# Fitting an antibody to the helices of a YdhG-like protein

How do you grip a surface that mixes oily side chains with charged ones? This site on a YdhG-like domain-containing protein from Bacteroidota sets leucines and phenylalanines among acidic residues, and covering a polar group without offering it a partner costs energy. The structures and outcomes here are computed, so read every effect on binding as a prediction.

Target: MHVIKRLNIKELTVIDFIYKQKGKQHELLLLLHNFITGYDNIQASIKYGIPFYSLTKPICYLNPQKKGGVELVFWNAAKMKKSLPILDMKNRKWMAGITYTDISNLDFELLDEIIQESISADPSIGIKKSSK

Starting antibody Fv: VH: QVQLKQSDAELVKPGASVKISCKASGYNLKFFSTHWVKQKPEQGLDWIGYIMIKRGITKYNEKFKDKVTLTADKSSSTASMHLNSLTSEDSAVYFCKRDFFIFAYWGQGTTLTVSS VL: DILMTQSHKFMSTSVGDRVSITCKASQDVYYELAWYQQKPGRSPKVLIYSISHRYTGVPDRFTGSGSGTDFTLTISNVQSEDLTDYFCQQGMSYPLTFGVGTKLELK

Predicted complex (target, then binder):
Amino acid sequence: MHVIKRLNIKELTVIDFIYKQKGKQHELLLLLHNFITGYDNIQASIKYGIPFYSLTKPICYLNPQKKGGVELVFWNAAKMKKSLPILDMKNRKWMAGITYTDISNLDFELLDEIIQESISADPSIGIKKSSK
Amino acid sequence: QVQLKQSDAELVKPGASVKISCKASGYNLKFFSTHWVKQKPEQGLDWIGYIMIKRGITKYNEKFKDKVTLTADKSSSTASMHLNSLTSEDSAVYFCKRDFFIFAYWGQGTTLTVSS
Amino acid sequence: DILMTQSHKFMSTSVGDRVSITCKASQDVYYELAWYQQKPGRSPKVLIYSISHRYTGVPDRFTGSGSGTDFTLTISNVQSEDLTDYFCQQGMSYPLTFGVGTKLELK
């Protein structure tokens, strides 16, 4: 009798957050949310007022920027040796992200590689999304 | 630039089968759902189903489940819809579209005419 | 299945007018409501997604509104190229369903 397959109350809270945003930030958040939740066993929730994506622990979060755009930040970026050089650490020691200003700037092949490495850095061994 | 190019119009006899193809360019077919939609004159749009390679998912509208088979091949960047046991009720324009929720691009449509 | 009802199959208007096209869902579709424009012989084109968000490149004379089950596409300052077909679609529940469409005609 359910209307949507994703009936998790925490994910509905993330969906409400995304739909409160406007313009390009709404588009970016919606696209990134759907791409990230397409990986097995990832759960979405609001933490610290923004969307978080977790296996056993957080793997990444989406942070809409006050000046525009959305930063995708990886929780364990310091352990992601292949992806870290293309991510921005700013003043953070362990986390690094990439900022998107338009949906046309997304490179889905690259993003898939980054997310797979982020999942591999999670201590939940055996829950791993393959691109094959 | 994202583009979906569908195969040419088909004229077929009742009882035959047909395959309508949808070649994707400007994006990787693996990461996006490819949806199929039927349009008959004056009857609006019917959603047929979708296929998504990355998630290994094929979903059908129940009313088309026994009529349609959806496939996709990332190496040729082509999604295909196979219709079997054709009748005049299958005469329509068929569209493929890329759908990542709201980010939809439509093919140009393929007219199927089933004529005895 | 969620039934999408557009109560007017045809609507008459004049260039420069304001027209509102309505769509009713048989159950709550939350944010999963889109509007499409389709010209004869062409593929549908998305105008509005998520009830009220204009798709990239869509003129601001197109606005979407509504909530729950009742939705409206409003065209302000109608142009001659706007005299074509409009469909609503719900994305909430499979099977995805469309309204039968409203054809906007010159009066």
């Amino acid at each position: 009798m359910h209307v949507i397959k994703r009936l998790n109350i925490k994910e509905l809270t993330v969906i409400d957050f995304i739909y409160k945003q406007k313009g390009k930030q709404h588009e970016l958040l919606l696209l990134l949310h759907n791409f990230i939740t397409g990986y097995d066993n990832i759960q979405a929730s609001i933490k610290y007022g923004i969307p978080f994506y977790s296996l056993t622990k957080p793997i990444c979060y989406l942070n809409p920027q006050k000046k525009g755009g959305v930063e995708l930040v990886f929780w364990n970026a310091a352990k992601m040796k292949k992806s870290l050089p293309i991510l921005d650490m700013k003043n953070r020691k362990w986390m690094a992200g990439i900022t998107y200003t338009d949906i046309s700037n997304l490179d889905f092949e690259l993003l898939d590689e980054i997310i797979q490495e982020s999942i591999s850095a999670d201590p939940s061994i055996g829950i791993k999304k393959s691109s094959k | 630039q994202v583009q979906l190019k569908q195969s040419d119009a088909e004229l077929v006899k009742p009882g035959a089968s047909v395959k309508i193809s949808c070649k994707a360019s400007g994006y990787n077919l693996k990461f996006f759902s490819t949806h199929w939609v039927k349009q008959k004159p004056e009857q609006g749009l019917d959603w047929i189903g979708y296929i998504m390679i990355k998630r290994g998912i094929t979903k059908y509208n129940e009313k088309f489940k026994d009529k349609v088979t959806l496939t996709a091949d990332k190496s040729s960047s082509t999604a295909s819809m196979h219709l079997n046991s054709l009748t005049s009720e299958d005469s329509a324009v068929y569209f493929c579209k890329r759908d990542f929720f709201i980010f939809a691009y439509w093919g140009q449509g393929t007219t199927l005419t089933v004529s005895s | 299945d969620i039934l999408m009802t557009q109560s007017h199959k045809f609507m008459s208007t004049s260039v420069g007018d304001r027209v509102s096209i309505t769509c009713k869902a048989s159950q709550d579709v939350y944010y999963e409501l889109a509007w499409y424009q389709q010209k004869p012989g062409r593929s549908p084109k998305v105008l509005i997604y998520s009830i009220s968000h204009r798709y990239t490149g869509v003129p601001d004379r197109f606005t979407g509104s509504g909530s729950g089950t009742d939705f409206t596409l409003t065209i302000s300052n109608v142009q001659s190229e706007d005299l074509t077909d409009y469909f609503c679609q719900q994305g909430m529940s499979y099977p995805l369903t469309f309204g039968v469409g409203t054809k906007l005609e010159l009066k």

H: and L: mark the antibody's heavy and light chains, each numbered sequentially; unprefixed residues belong to the target. Each design modifies the incumbent, the best so far.

## The helical face and its edges

Q: What happens with H:phenylalanine 101 to tyrosine and L:tyrosine 49 to isoleucine?

A: The score is about level, so the starting design stays. H:Tyr101, in CDR-H3, gains packing against Met1, while the smaller framework residue L:Ile49 nearly loses His26. Gain and loss may cancel.

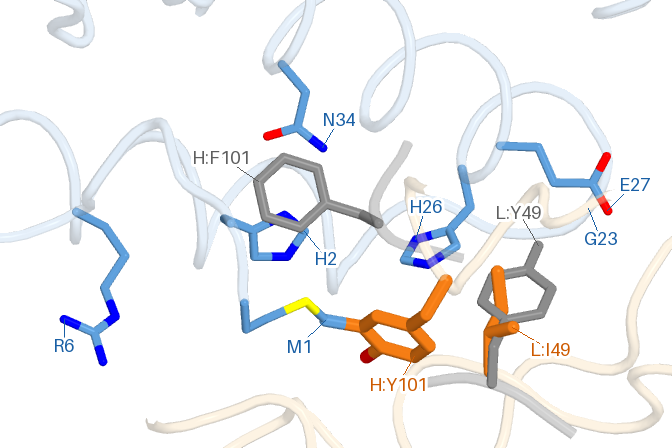
H:Tyr101 and L:Ile49 near Met1 and His26, with old side chains gray, new ones orange and target residues blue. The close-ups each come from a single predicted structure, whose polar contacts are dashed; the text counts only contacts that most of the models share.

Q: How about L:tyrosine 31 to methionine with L:serine 50 to aspartate?

A: This design is far inferior by the score. L:Tyr31 normally lies against Ile15 and Tyr19 and hydrogen-bonds to Asp16, while L:Ser50 meets Tyr19. Methionine cannot supply that bond, and aspartate brings charge beside a ring. The variant has no reliable pose, so these explanations are tentative.

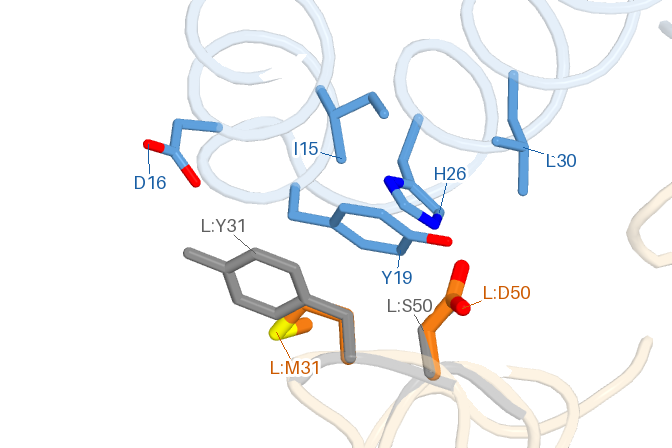
L:Met31 and L:Asp50, overlaid on the earlier pose, near Ile15, Asp16 and Tyr19.

Q: What comes of H:lysine 54 to arginine and H:isoleucine 102 to proline?

A: Superior by the score, the pair becomes the incumbent. In CDR-H2, position 54 trades Tyr39 packing and an Asp112 salt bridge for contact with Phe35 and Gly38, including a hydrogen bond to Phe35's backbone. H:Lys30 takes over Asp112. H:Pro102 settles against Leu31, where isoleucine only grazed Leu30, and may also stiffen CDR-H3.

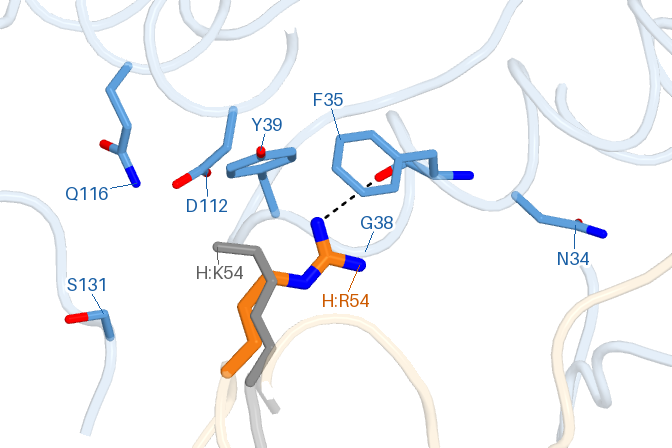
The arginine swap at H:54, beside Phe35, Gly38, Tyr39 and Asp112.

Q: What if H:phenylalanines 100, 101 and 103 all go to leucine, with L:histidine 53 to tyrosine?

A: The result is superior, and all four carry forward. H:Leu100 keeps Leu31 and Asn34 but exchanges Phe35 for Phe108. H:Leu103 moves from Ile103 to Leu31 and Phe108. H:Leu101 keeps Leu30, leaves Met1 and gains a backbone hydrogen bond to Asn34. Leucines may nest against these helices more easily than rigid rings, though L:Tyr53 could also contribute: it retains His26 and adds packing and a backbone bond at Tyr19.

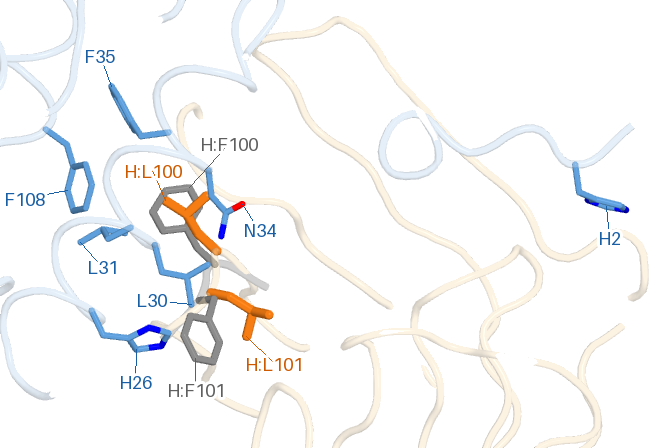
H:Leu100 and H:Leu101 among Leu30, Leu31, Asn34 and Phe108.

Q: How do H:asparagine 28 to alanine, H:phenylalanine 31 to tyrosine, H:arginine 54 to leucine and L:tyrosine 31 to histidine fare?

A: By the score, they are inferior. H:Tyr31 gains a hydrogen bond to Asp112, but three others vanish with the replaced side chains: H:28 to Glu109, H:54 to Phe35's backbone and L:31 to Asp16. Those lost polar partners plausibly outweigh the gain.

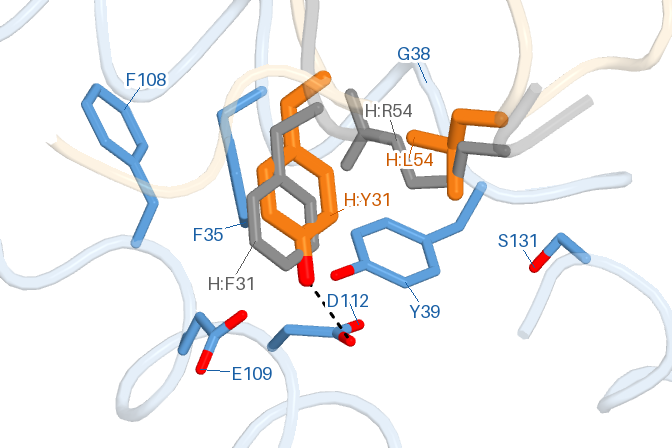
H:Tyr31 and H:Leu54 with Phe35, Phe108, Asp112 and Ser131.

## The N-terminus and the rim

Q: What about H:threonine 34 to alanine, L:tyrosine 30 to phenylalanine and L:tyrosine 94 to leucine?

A: A superior score makes this the incumbent. None of the old side chains holds a steady contact; of the new ones, only L:Leu94 does, against hydrophobic Ile4. Elsewhere, H:Tyr27 engages Phe108 and Leu106's backbone, H:Lys30 switches to Glu109, and hydrogen bonds from H:Asn28 and L:Tyr49 disappear. The benefit may be partly indirect.

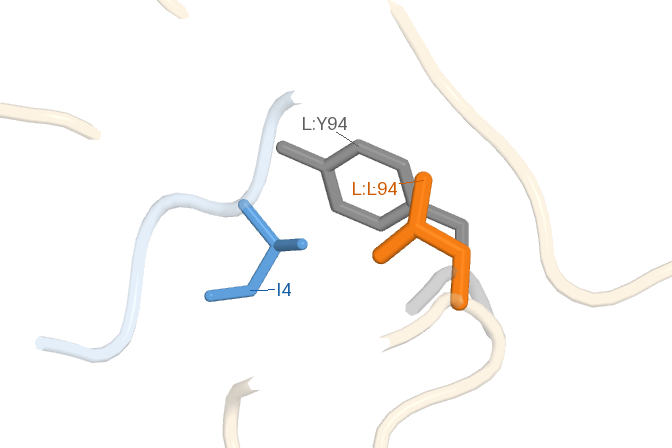
The leucine swap at L:94, next to Ile4.

Q: Where do H:phenylalanine 32 to threonine, H:arginine 55 to phenylalanine and L:methionine 92 to phenylalanine lead?

A: They lead to a far inferior score. H:Thr32 loses Phe108, and H:Phe55 gives up arginine's salt bridge with Asp40 and hydrogen bond to Thr37's backbone. New packing, H:Phe55 on Tyr39 and L:Phe92 on Leu7, apparently cannot compensate.

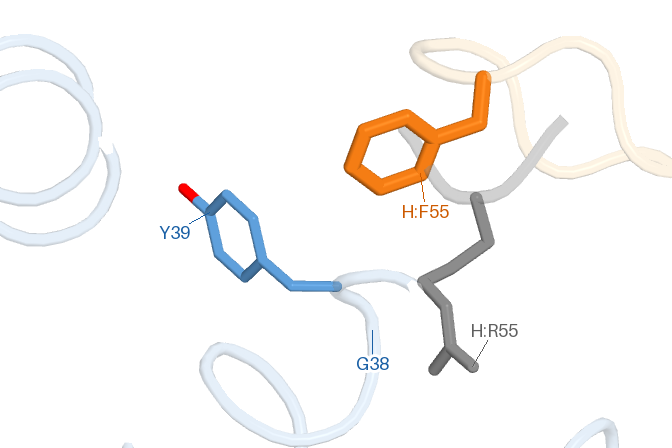
H:Phe55 near Gly38 and Tyr39, with the old binder overlaid on the new pose.

Q: What follows from H:tyrosine 27 to leucine and H:leucine 101 to isoleucine?

A: The design is inferior to the incumbent. Lacking a hydroxyl and ring, H:Leu27 loses the Leu106 bond and most Phe108 contact. H:Ile101 keeps Leu30 and Asn34 but lets go of Met1 and His2, which leucine reaches in the incumbent. Either loss could matter.

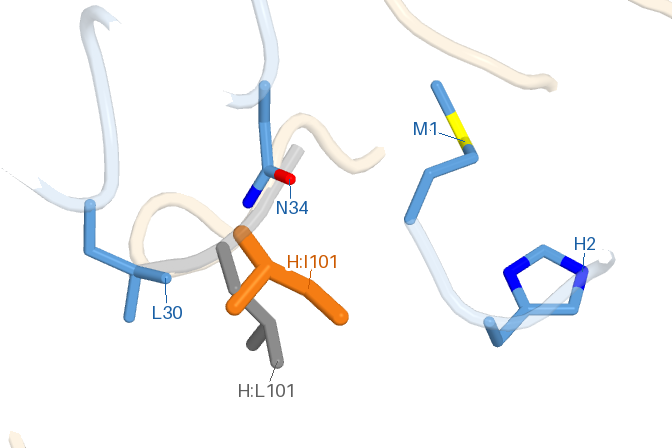
The isoleucine swap at H:101, with Met1, His2, Leu30 and Asn34.

Q: And H:aspartate 99 to serine with L:glutamine 89 to valine?

A: The score rates this pair inferior. Aspartate only brushes the target's first three residues, and serine makes no lasting contact. L:Val89 trades a faint His2 contact for Met1 packing, but H:Tyr27 and H:Arg55 lose their bonds to the target's backbone, suggesting a wider disturbance.

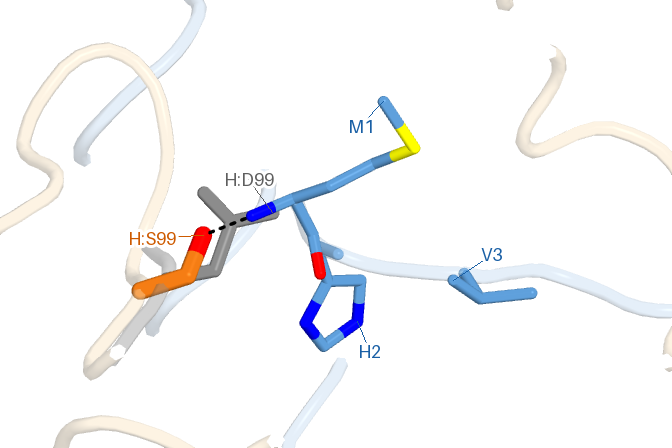
The serine swap at H:99, near Met1, His2 and Val3.

Q: How does H:aspartate 99 to glutamate work with H:alanine 104 to isoleucine?

A: It is superior by the score, and both swaps stay. One carbon longer, glutamate packs against Met1 and hydrogen-bonds to its backbone, while L:Leu94 and L:Leu96 gain Val3. Extra reach is a plausible explanation. Position H:104 has no steady target contact either way, but could help shape the loop.

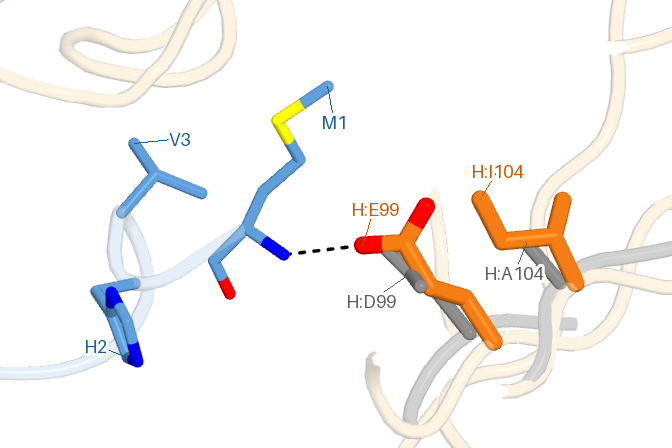
H:Glu99 and H:Ile104, shown with Met1, His2 and Val3.

## The hydrophobic center and its neighbors

Q: What do H:leucine 100 to aspartate, L:phenylalanine 30 to glutamate, L:tyrosine 49 to arginine and L:threonine 56 to glycine do?

A: Together they are far inferior. H:Asp100 abandons leucine's close fit with Leu31, Asn34, Phe35 and Phe108, probably because a carboxylate suits that oily patch poorly. L:Glu30 loses phenylalanine's contact with Leu12, L:Arg49 trades Leu30 packing for a His26 hydrogen bond, and L:Gly56 drops a marginal Glu27 contact.

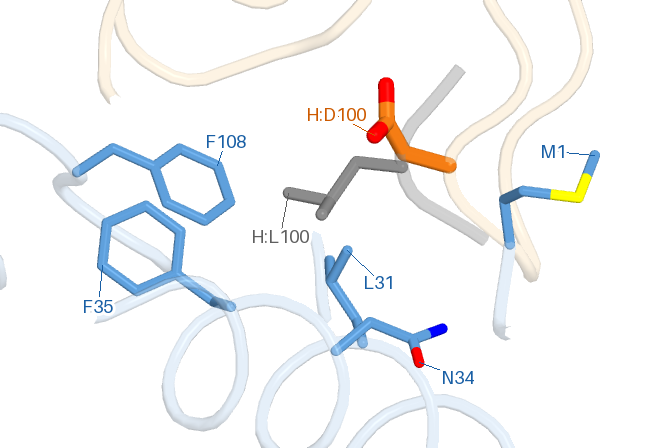
The aspartate swap at H:100, near Leu31, Asn34, Phe35 and Phe108.

Q: What is the effect of H:phenylalanine 31 to methionine and H:glutamate 99 to leucine?

A: The score comes out inferior. H:Met31 keeps Phe35 but leaves Phe108, Glu109 and Asp112 for Gly38 and Tyr39; a ring seems better at spanning the two helices. H:Leu99 touches His2, but its side chain cannot hydrogen-bond to Met1. H:Arg54 also swaps its Phe35 bond for an Asp112 salt bridge.

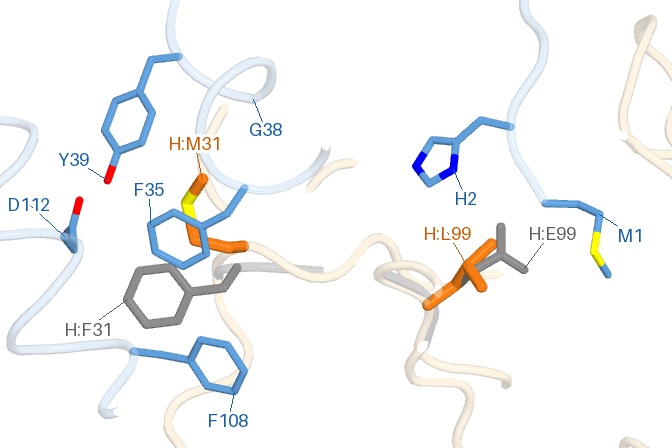
H:Met31 and H:Leu99 with Met1, His2, Phe35, Tyr39 and Phe108.

Q: What about leucine to isoleucine at both H:100 and L:94?

A: The score is essentially unchanged, and the incumbent remains. H:Ile100 misses Phe108 but retains Leu31, Asn34 and Phe35, while L:94 still meets Val3. Both sites appear to tolerate a different hydrophobic shape.

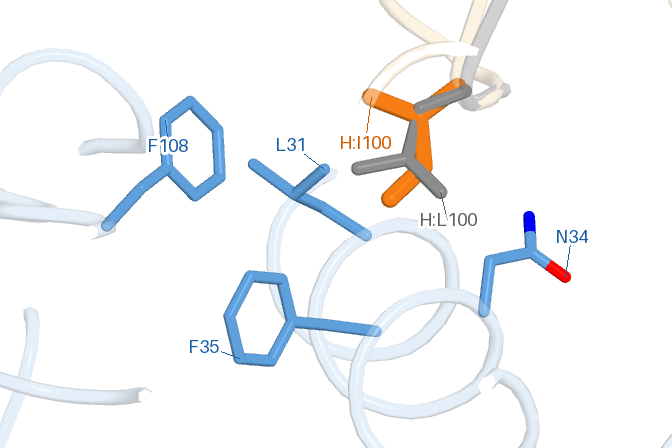
The isoleucine swap at H:100, beside Leu31, Asn34, Phe35 and Phe108.

Q: How do H:leucine 101 to valine, H:proline 102 to isoleucine and L:glutamate 32 to glycine perform?

A: This combination is far inferior by the score. The pose shifts: H:Val101 loses the backbone bond to Asn34, H:Ile102 leaves proline's seat on Leu30 and Leu31, and L:Gly32 forfeits a hydrogen bond to His2. H:Tyr27 and H:Phe32 also release Phe108. A reshaped CDR-H3 may be dislodging its neighbors.

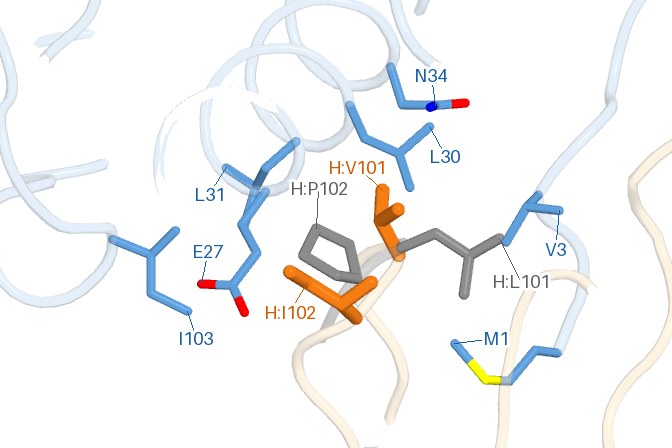
H:Val101 and H:Ile102 near Glu27, Leu30, Leu31, Asn34 and Ile103.

Q: What results from H:leucine 103 to glutamine and L:tyrosine 53 to serine?

A: An inferior design results. Polar H:Gln103 leaves Leu31 and Phe108 for Ile103. Little L:Ser53 loses Tyr19, including the backbone bond, and scarcely reaches His26. Both swaps probably leave useful surface uncovered.

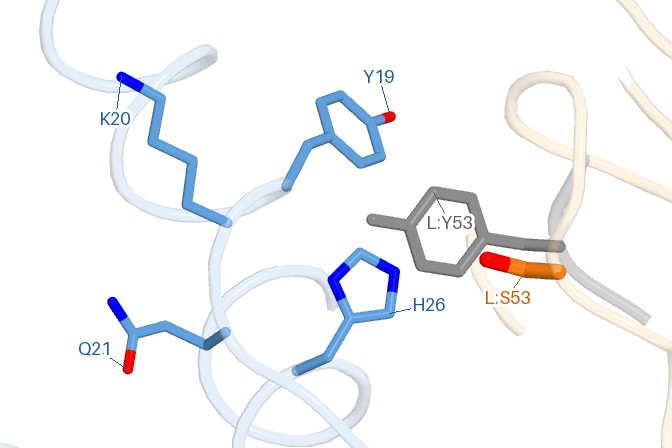
The serine swap at L:53, near Tyr19 and His26.

Q: What happens with H:serine 33 to aspartate and H:arginine 55 to phenylalanine?

A: The pair is inferior by the score. H:Asp33 gains only a glancing contact with His2. H:Phe55 again loses the Thr37 and Asp40 bonds, and merely skims Gly38. This acidic edge seems to suit arginine, although that swap is never tested alone.

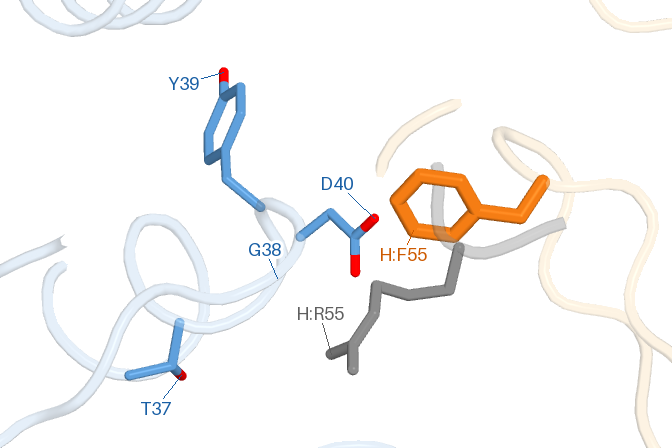
The phenylalanine swap at H:55, with Thr37, Gly38, Tyr39 and Asp40.

## The whole interface

The best design is the one that introduces H:Glu99 and H:Ile104. It is far superior to the start by the score, with a confidently predicted interface.

Its sequence: VH: QVQLKQSDAELVKPGASVKISCKASGYNLKFFSAHWVKQKPEQGLDWIGYIMIRRGITKYNEKFKDKVTLTADKSSSTASMHLNSLTSEDSAVYFCKRELLPLIYWGQGTTLTVSS VL: DILMTQSHKFMSTSVGDRVSITCKASQDVFYELAWYQQKPGRSPKVLIYSISYRYTGVPDRFTGSGSGTDFTLTISNVQSEDLTDYFCQQGMSLPLTFGVGTKLELK

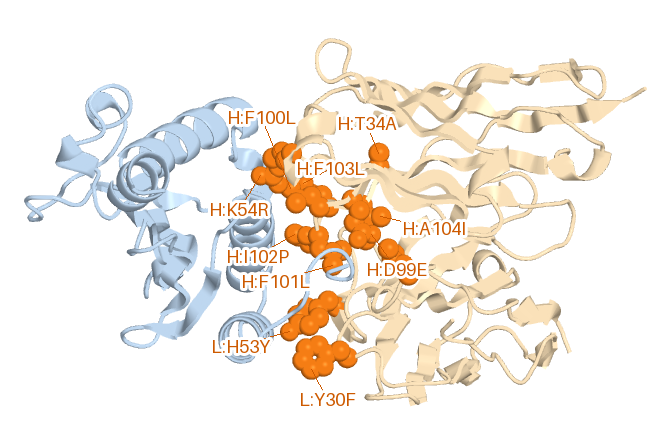
The final complex, with the target pale blue, the binder pale orange and side chains that differ from the start as orange spheres.

What does this target want? Every design changes several residues, so individual preferences are inferences. At the center, the predictions favor nonpolar side chains against Leu30, Leu31, Phe35 and Phe108: leucine or isoleucine at H:100, leucines at H:101 and H:103, proline at H:102, and aromatic rings at H:27, H:31 and H:32.

Around it, they favor polar groups with enough reach: arginines at H:54 and H:55 for the Phe35–Asp40 stretch, glutamate at H:99 for Met1, and tyrosines at L:31 and L:53 around Asp16, Tyr19 and His26. An aliphatic L:94 suits the hydrophobic N-terminus. The predictions disfavor putting charged or polar side chains into the oily center, shrinking the aromatic contacts, and trading the rim's hydrogen bonds for hydrophobic bulk.